# Substitutions in a minibinder against a bacterial GNAT family N-acetyltransferase

The target is a bacterial N-acetyltransferase of the GNAT family, whose members typically transfer an acetyl group from acetyl coenzyme A to an amine. The site addressed by the 83-residue minibinder consists mainly of the target's N-terminal strand and a neighbouring helix. Every structure described here, and every gain, loss or absence of change, is estimated by computation and has not been measured.

Target sequence: MKLRIRQISAAETRPLRQRILRPHQTIAELVYPGDDHPQALHLGAFVAEQLTGIASFTPEPCPGVSARAAWRLRGMGVLPDAQRQGYGTALLDAGIHYVKQYGGDLVWCHGRTSALPFYLSYGFVTHGDEFVVPHTGPHYVLVYWIR

Starting binder sequence: DKKLSQVDWREVIYEAARRAEGIDPEDVELLAPFRGRRLTFDAEFFDDGSIRITQVFRVQGRRLLVIVDVRGERVSARLEYLR

The two are predicted to dock like this:
Amino acid sequence: MKLRIRQISAAETRPLRQRILRPHQTIAELVYPGDDHPQALHLGAFVAEQLTGIASFTPEPCPGVSARAAWRLRGMGVLPDAQRQGYGTALLDAGIHYVKQYGGDLVWCHGRTSALPFYLSYGFVTHGDEFVVPHTGPHYVLVYWIR
Amino acid sequence: DKKLSQVDWREVIYEAARRAEGIDPEDVELLAPFRGRRLTFDAEFFDDGSIRITQVFRVQGRRLLVIVDVRGERVSARLEYLR
Repeated sequence: MKLRIRQISAAETRPLRQRILRPHQTIAELVYPGDDHPQALHLGAFVAEQLTGIASFTPEPCPGVSARAAWRLRGMGVLPDAQRQGYGTALLDAGIHYVKQYGGDLVWCHGRTSALPFYLSYGFVTHGDEFVVPHTGPHYVLVYWIR
Repeated sequence: DKKLSQVDWREVIYEAARRAEGIDPEDVELLAPFRGRRLTFDAEFFDDGSIRITQVFRVQGRRLLVIVDVRGERVSARLEYLR
């Protein structure tokens, strides 16, 4: 077995949200909109029972994109020593499978420009122009249509 | 190889339910997001590229195990009520 992707609680994501994405924020500040939505899916990537990556998928419309049932990806991250070993792809595969199972037709995110090659290679496309988020840098809206 | 996102979830599970003993195929409709409660979700990615999705749903007070296996272009499913 190469790796396991498993549903975890929203609370279980927050230490890695802090460590990977926002190391200077408290755990309480890493509660995202939609974390408690009844259909929300929080995923952990596990290697030897150790949580090494996270991604969260929640129903949320994408501004300016007309979709029947859009879902937003937030809190996507893999620990540095586990990167480029397919864990990011596996998190997306599992999450998009779930979204499709619930009738979703779009997954979207605000993706960091530094991660753009990863998202493009998976099959996301940009929507609109690059924008800057204070303290976290340049981003794109990235969209993936589920067929 | 078929990607996980390309799996026709409902069709695969319906076919498995029709072949399984002790499973009413109409119970598959109770797996819809608003009728059945998903208790667990697990995805295993193997070195040969195969994938196994294991889910447990609460269906009218019972626990229904649903396993979907993806191997190359082949997709299969198995359903079983747990004790």

Each variant is built on, and compared with, the best design so far, called the template. The starting binder is the first template.

## Arginine 19 to asparagine

Binder Arg19, in the first helix, has no lasting contact with the target. With asparagine in its place, predicted affinity is essentially unchanged. Asn19 also stays out of the interface, which probably explains the indifference.

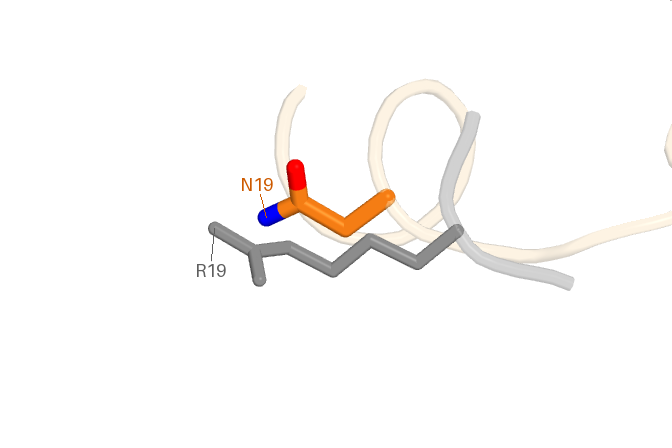
Arginine 19 to asparagine, with the old side chain gray and the new one orange; target residues, blue in other close-ups, are too distant to appear. Throughout, dashed lines are the polar contacts of just the one model drawn; the description keeps to bonds found in a majority of the models.

## Leucine 4 to arginine

Leu4, in the binder's N-terminal loop, rests against target Asp93 and His97, and its backbone hydrogen-bonds to His97. The arginine variant ranks lower. Its pose is uncertain, but a long, charged side chain may be a poor replacement for compact nonpolar packing, even beside an aspartate.

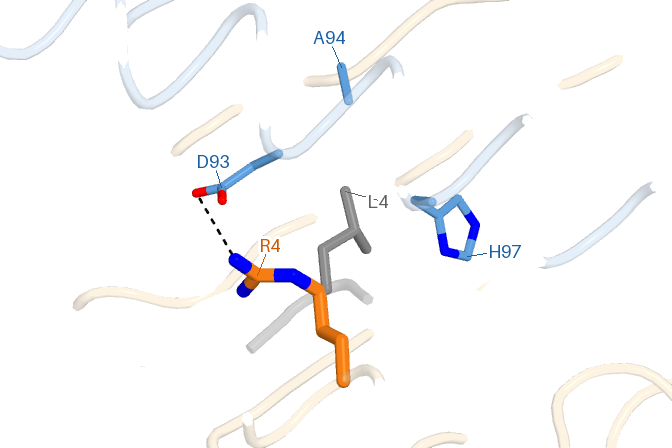
Leucine 4 to arginine, with target Asp93, Ala94 and His97.

## Phenylalanine 45 to tyrosine and phenylalanine 57 to tyrosine

In the binder's first strand, Phe45 pairs its backbone with target Lys2 and Leu3 and packs against Leu3, Ile5 and Ala90. Binder Phe57, in the second strand, only grazes target Gln101. Making both tyrosine leaves the ranking about the same, and the template stays. Tyr45 preserves the old contacts and Tyr57 hydrogen-bonds to Gln101, while binder Leu4 loses its packing against target His97. The gain and loss may offset each other.

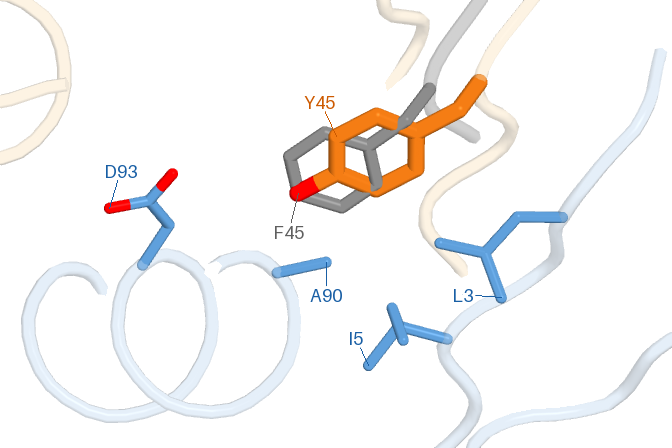
Phenylalanine 45 to tyrosine, with target Leu3, Ile5, Ala90 and Asp93.

## Phenylalanine 45 to arginine

Arginine replaces the binder ring that covers target Leu3, Ile5 and Ala90. Predicted affinity decreases sharply. No reliable pose emerges, though the likely difficulty is that this nonpolar patch offers little compensation for removing water from a charged group.

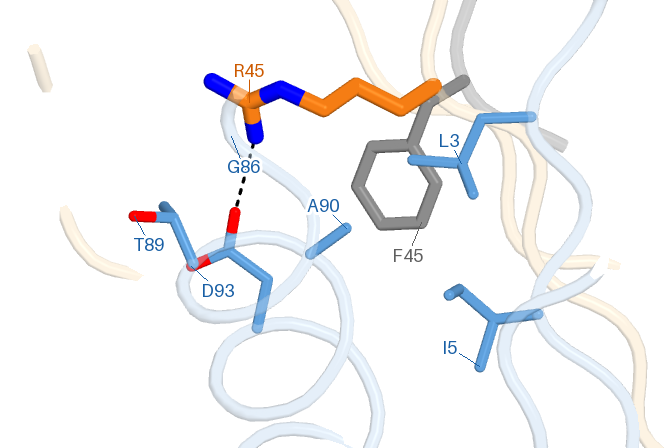
Phenylalanine 45 to arginine, with target residues including Leu3, Ile5, Ala90 and Asp93.

## Phenylalanine 45 to lysine

Lysine, a flexible chain ending in an amine, takes the place of binder Phe45 against the same target patch. The modelled interaction gets much weaker. Lys45 cannot be placed with confidence either, and the two results suggest that the patch disfavors a positive charge in place of a ring.

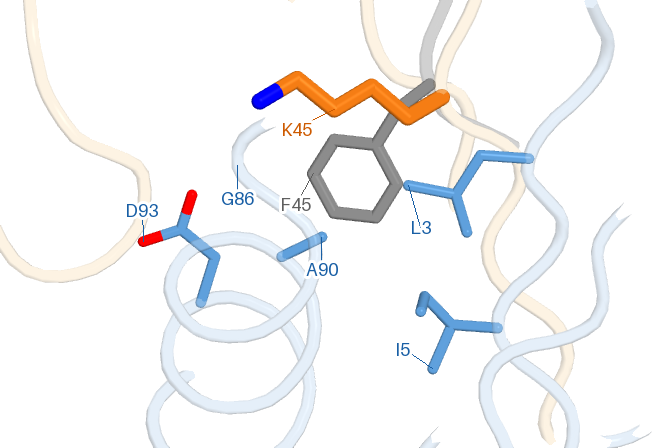
Phenylalanine 45 to lysine, with target Leu3, Ile5, Gly86, Ala90 and Asp93.

## Phenylalanine 45 to tyrosine

Alone, this substitution adds a hydroxyl to the binder ring lying on target Leu3, Ile5 and Ala90. The variant ranks about level with the template and is not adopted. Tyr45 keeps that packing and the backbone bond to target Leu3, though not the one to Lys2. The ring appears to matter more than the hydroxyl.

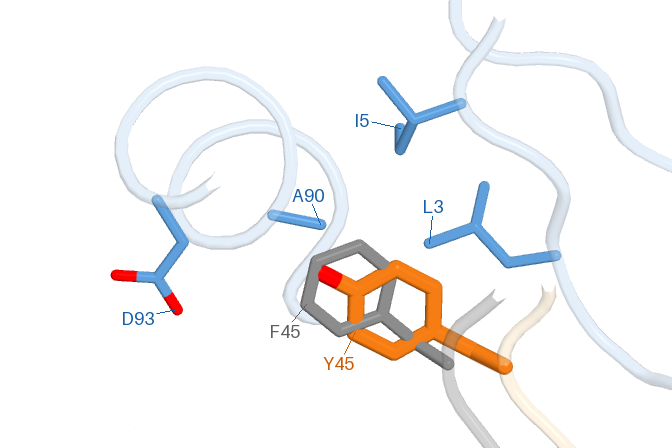
Phenylalanine 45 to tyrosine, beside target Leu3, Ile5, Ala90 and Asp93.

## Phenylalanine 45 to tyrosine and phenylalanine 46 to tyrosine

Binder Phe45 faces the nonpolar patch, while its strand neighbour Phe46 leans on target Met1. With both changed to tyrosine, predicted affinity holds steady and the template is retained. Each tyrosine reproduces the contacts of its predecessor, so the hydroxyls seem to add little.

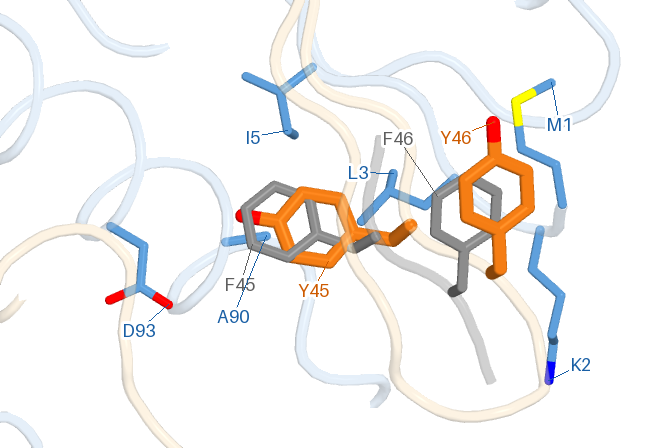
Phenylalanines 45 and 46 to tyrosine, with target residues including Met1, Lys2, Leu3, Ile5 and Ala90.

## Phenylalanine 45 to tryptophan

Tryptophan enlarges the binder ring that meets target Leu3, Ile5 and Ala90. This variant ranks lower. Its pose is too uncertain for contacts to explain the decrease; the indole may be awkward to accommodate in this particular template.

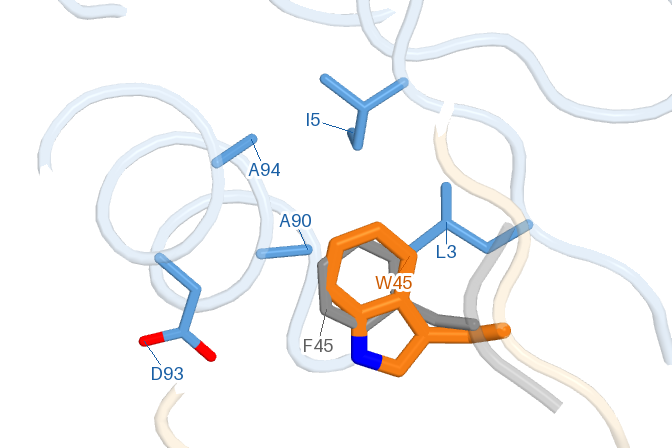
Phenylalanine 45 to tryptophan, with target Leu3, Ile5, Ala90, Asp93 and Ala94.

## Arginine 38 to serine

Arg38, in the binder's first strand, hydrogen-bonds to target Gln7 and lies against Tyr98. On substitution with serine, predicted affinity increases greatly, and the variant becomes the template. Binder Ser38 and Gly36 both form backbone hydrogen bonds to target Tyr102, and binder Phe41 now reaches Tyr98. Further along, binder Glu44 shifts its packing from target Met1 and Arg4 to Lys2, and binder Phe45 loses its backbone bond to Lys2. Removing the long side chain plausibly lets the binder backbone settle against the target helix.

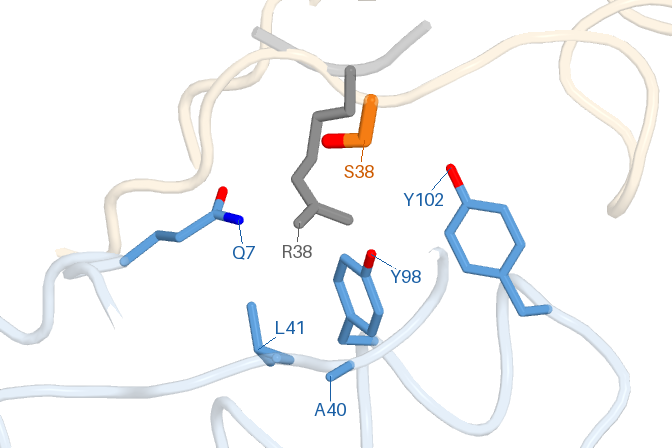
Arginine 38 to serine, with target Gln7, Ala40, Leu41, Tyr98 and Tyr102.

## Serine 5 to glutamine and aspartate 42 to phenylalanine

The backbone of binder loop residue Ser5 hydrogen-bonds to target Lys100, and binder strand residue Asp42 forms a salt bridge with target Arg4. Substituting glutamine and phenylalanine, respectively, makes little difference to the ranking, and neither is kept. Gln5 adds hydrogen bonds to target Tyr122 and Tyr144 and contact with Ile96, while Phe42 lies against target Arg4 and Arg6. These gains may be balanced by the loss of the salt bridge and of backbone bonds to target Tyr102 and Gln7.

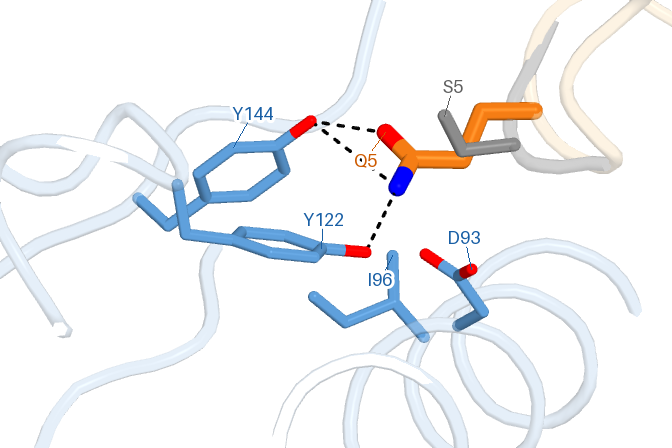
Serine 5 to glutamine, with target Asp93, Ile96, Tyr122 and Tyr144.

## Phenylalanine 34 to glycine and aspartate 42 to glutamate

Binder Phe34, a loop residue that only brushes target Gln39 and Tyr102, becomes glycine, while Asp42, the partner of target Arg4, becomes glutamate. The modelled interaction gets stronger, and both substitutions enter the template. Gly34 has no persistent contact and Glu42 keeps the salt bridge; binder Ser5 gains packing against target Ile96, as does Phe45 against target Leu3. A more flexible loop or a longer acidic side chain could be responsible, but neither is tested alone.

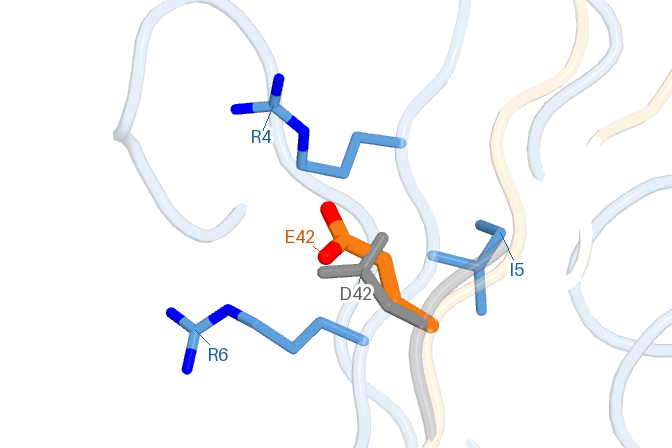
Aspartate 42 to glutamate, with target Arg4, Ile5 and Arg6.

## Leucine 4 to glycine and aspartate 47 to asparagine

Both positions lie in binder loops, Leu4 against target Asp93 and His97, and Asp47 in marginal contact with target Lys2. With glycine and asparagine in their places, predicted affinity decreases. Gly4 makes no stable contact, Asn47 only skims target Met1 and Lys2, and binder Ser5 and Trp9 lose packing against the target helix. Removal of the leucine is the likelier cause, although the pair does not isolate it.

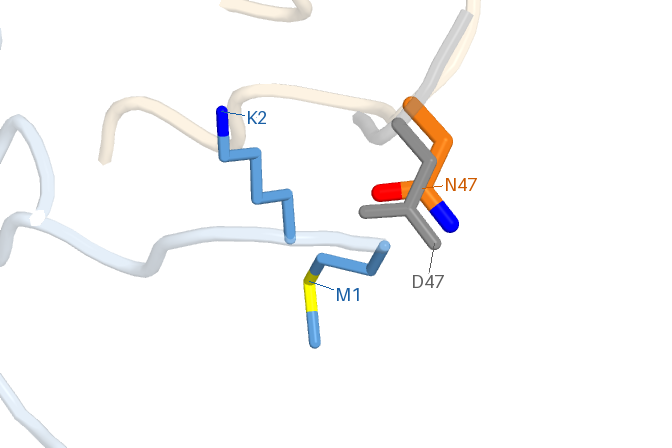
Aspartate 47 to asparagine, with target Met1 and Lys2.

## Phenylalanine 41 to tryptophan and phenylalanine 46 to isoleucine

In the binder's first strand, Phe41 pairs with the backbone of target Gln7 and sits among target Leu43, Ala94, His97 and Tyr98, while Phe46 touches target Met1. The variant carrying tryptophan and isoleucine ranks far lower. Trp41 keeps the pairing but exchanges His97 and Tyr98 for target Ile5, and Ile46 has no steady partner. The larger ring probably fits the helix less well, though either substitution could contribute.

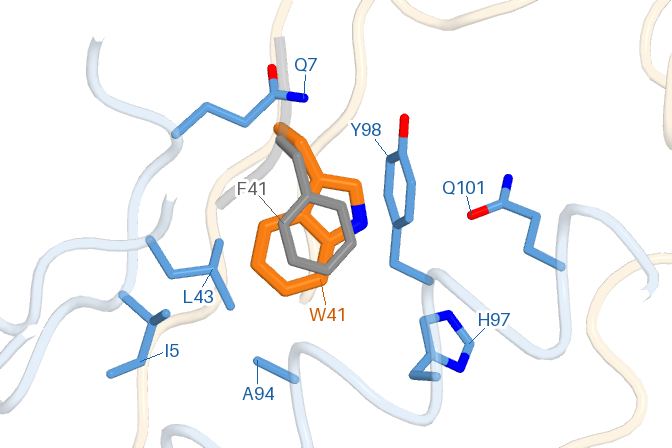
Phenylalanine 41 to tryptophan, with target residues including Ile5, Gln7, Leu43, Ala94, His97 and Tyr98.

## Isoleucine 53 to lysine

Ile53, in the binder's second strand, scarcely reaches target His97. Lysine makes the modelled interaction much stronger and is carried forward in the template. Lys53 both lies along His97 and hydrogen-bonds to it. Binder Leu4 gains a backbone bond to the same histidine and Ser5 engages target Asp93, although binder Trp9 and Pro33 give up some packing. The length and polar tip of lysine seem to suit a histidine that the short, branched isoleucine hardly engages.

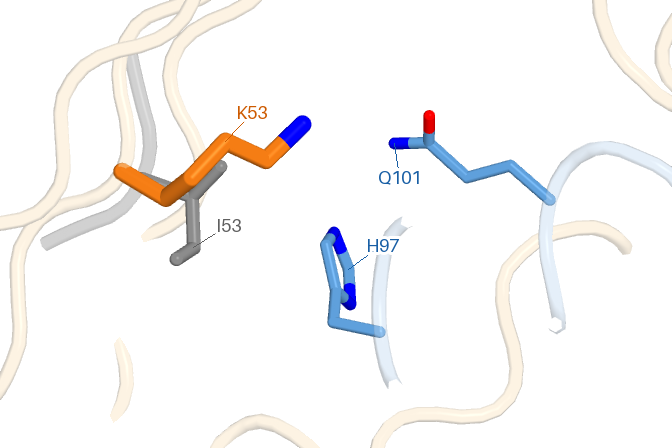
Isoleucine 53 to lysine, with target His97 and Gln101.

## Leucine 4 to tyrosine

Binder Leu4 now contacts target Asp93, Ala94 and His97, with a backbone bond to His97. When it becomes tyrosine, predicted affinity decreases steeply. Tyr4 touches the same residues but lacks the backbone bond, and binder Ser5 loses its hold on target Asp93 and Ile96. The bulkier ring probably displaces the loop.

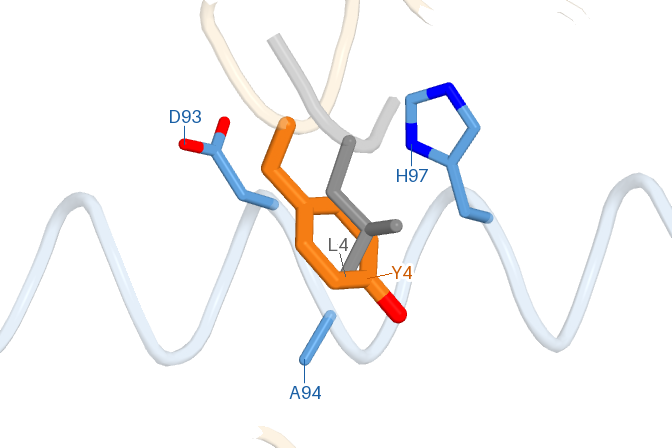
Leucine 4 to tyrosine, with target Asp93, Ala94 and His97.

## Glycine 36 to alanine

Gly36, in a binder loop, hydrogen-bonds through its backbone to target Tyr102. The alanine variant ranks alongside the template, which stays in place. Ala36 makes the same bond, as might be expected of a contact that needs no side chain.

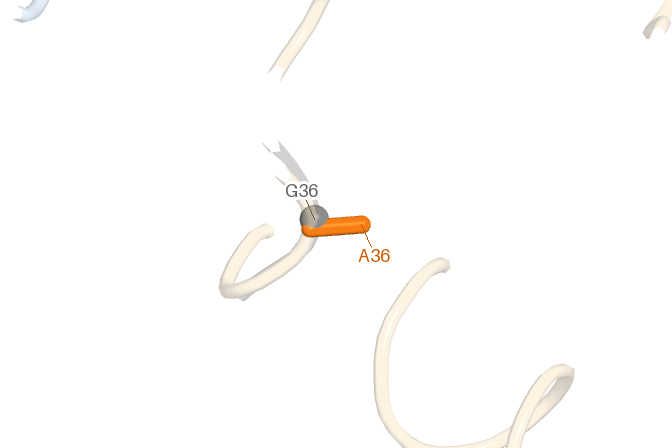
Glycine 36 to alanine, with no target residue near enough to be drawn.

## Phenylalanine 46 to tryptophan

In the current template, binder Phe46 rests on target Lys2. Tryptophan leaves the modelled interaction about as strong as before and is not retained. Trp46 contacts target Met1 instead, suggesting that the end of the target chain accommodates different rings without much preference.

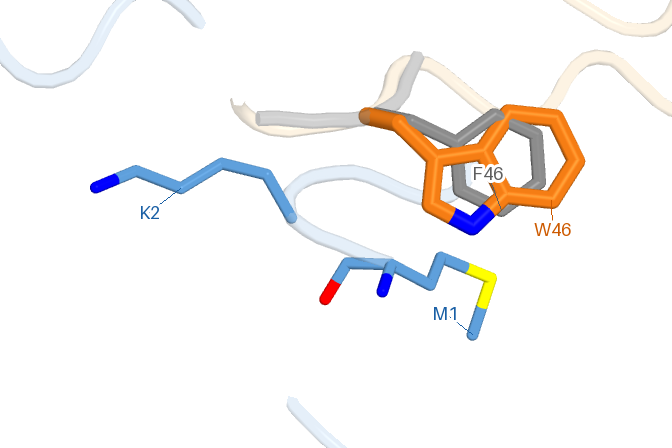
Phenylalanine 46 to tryptophan, with target Met1 and Lys2.

## Leucine 39 to serine and glutamate 44 to aspartate

Within the binder's first strand, Leu39 lightly touches target Gln7, and Glu44 forms a salt bridge with target Lys2. Changing them to serine and aspartate brings a large decrease in predicted affinity. Ser39 remains peripheral, Asp44 moves its salt bridge to target Arg4, and the backbone bonds from binder Ser5 to target Lys100 and from Gly36 to target Tyr102 disappear. Such dispersed losses suggest a shift of the binder, which cannot be assigned to either substitution.

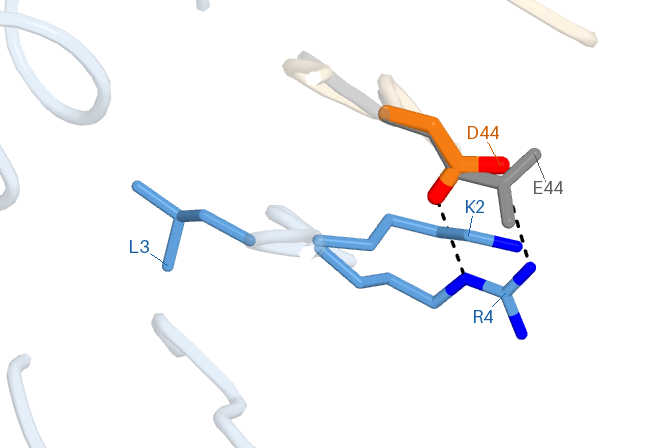
Glutamate 44 to aspartate, with target Lys2, Leu3 and Arg4.

## Phenylalanine 45 to tryptophan on the current template

Binder Phe45, now against target Leu3, Ile5, Ala90 and Asp93, is again changed to tryptophan. The ranking hardly moves, and phenylalanine stays. Trp45 keeps the backbone bond to Leu3 and the nonpolar contacts, but not the contact with Asp93. Since this substitution ranks lower in the starting binder, tolerance of the larger ring apparently depends on the surrounding interface.

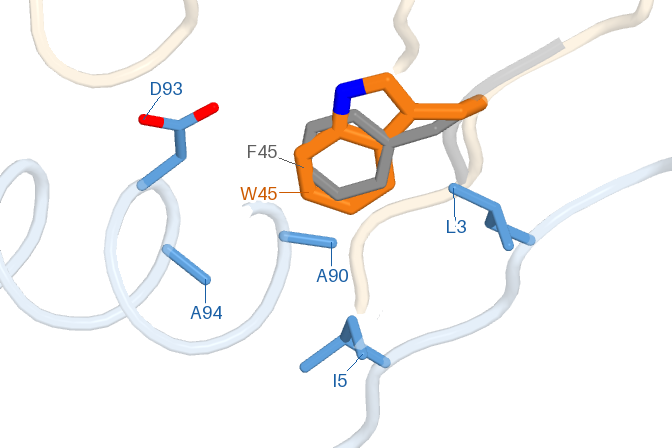
Phenylalanine 45 to tryptophan, beside target Leu3, Ile5, Ala90, Asp93 and Ala94.

## The resulting design

The best design combines arginine 38 to serine, phenylalanine 34 to glycine, aspartate 42 to glutamate and isoleucine 53 to lysine. It ranks far higher than the starting binder, and its interface is predicted with confidence.

Final sequence: DKKLSQVDWREVIYEAARRAEGIDPEDVELLAPGRGRSLTFEAEFFDDGSIRKTQVFRVQGRRLLVIVDVRGERVSARLEYLR

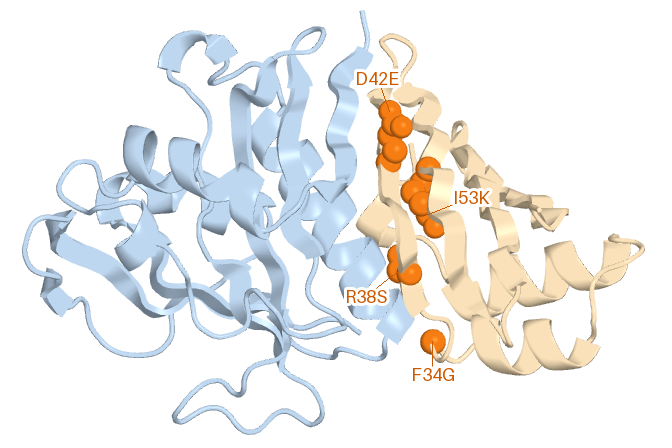
The final complex, with the target pale blue, the binder pale orange and side chains that differ from the start as orange spheres.

## What the predictions favor

The predictions favor a binder strand whose residues 41, 43 and 45 pair with the backbones of target Gln7, Ile5 and Leu3, with phenylalanines at 41 and 45 covering the nonpolar surface between strand and helix. Binder position 45 accepts tyrosine, and tryptophan in one template, while position 46 tolerates either ring. Glutamates at 42 and 44 complement target Arg4 and Lys2, although a variant lacking the Arg4 salt bridge holds its rank.

Along the target helix, the clearest preferences are for a small serine at binder position 38, which seems to allow backbone bonds to target Tyr102, and for lysine at 53 and leucine at 4, both engaging target His97. The predictions argue against a positive charge at binder position 45 and against arginine or tyrosine at 4. Glycine at 4, tryptophan at 41 and shorter side chains at 39 and 44 are also suspect, though that evidence comes only from paired substitutions.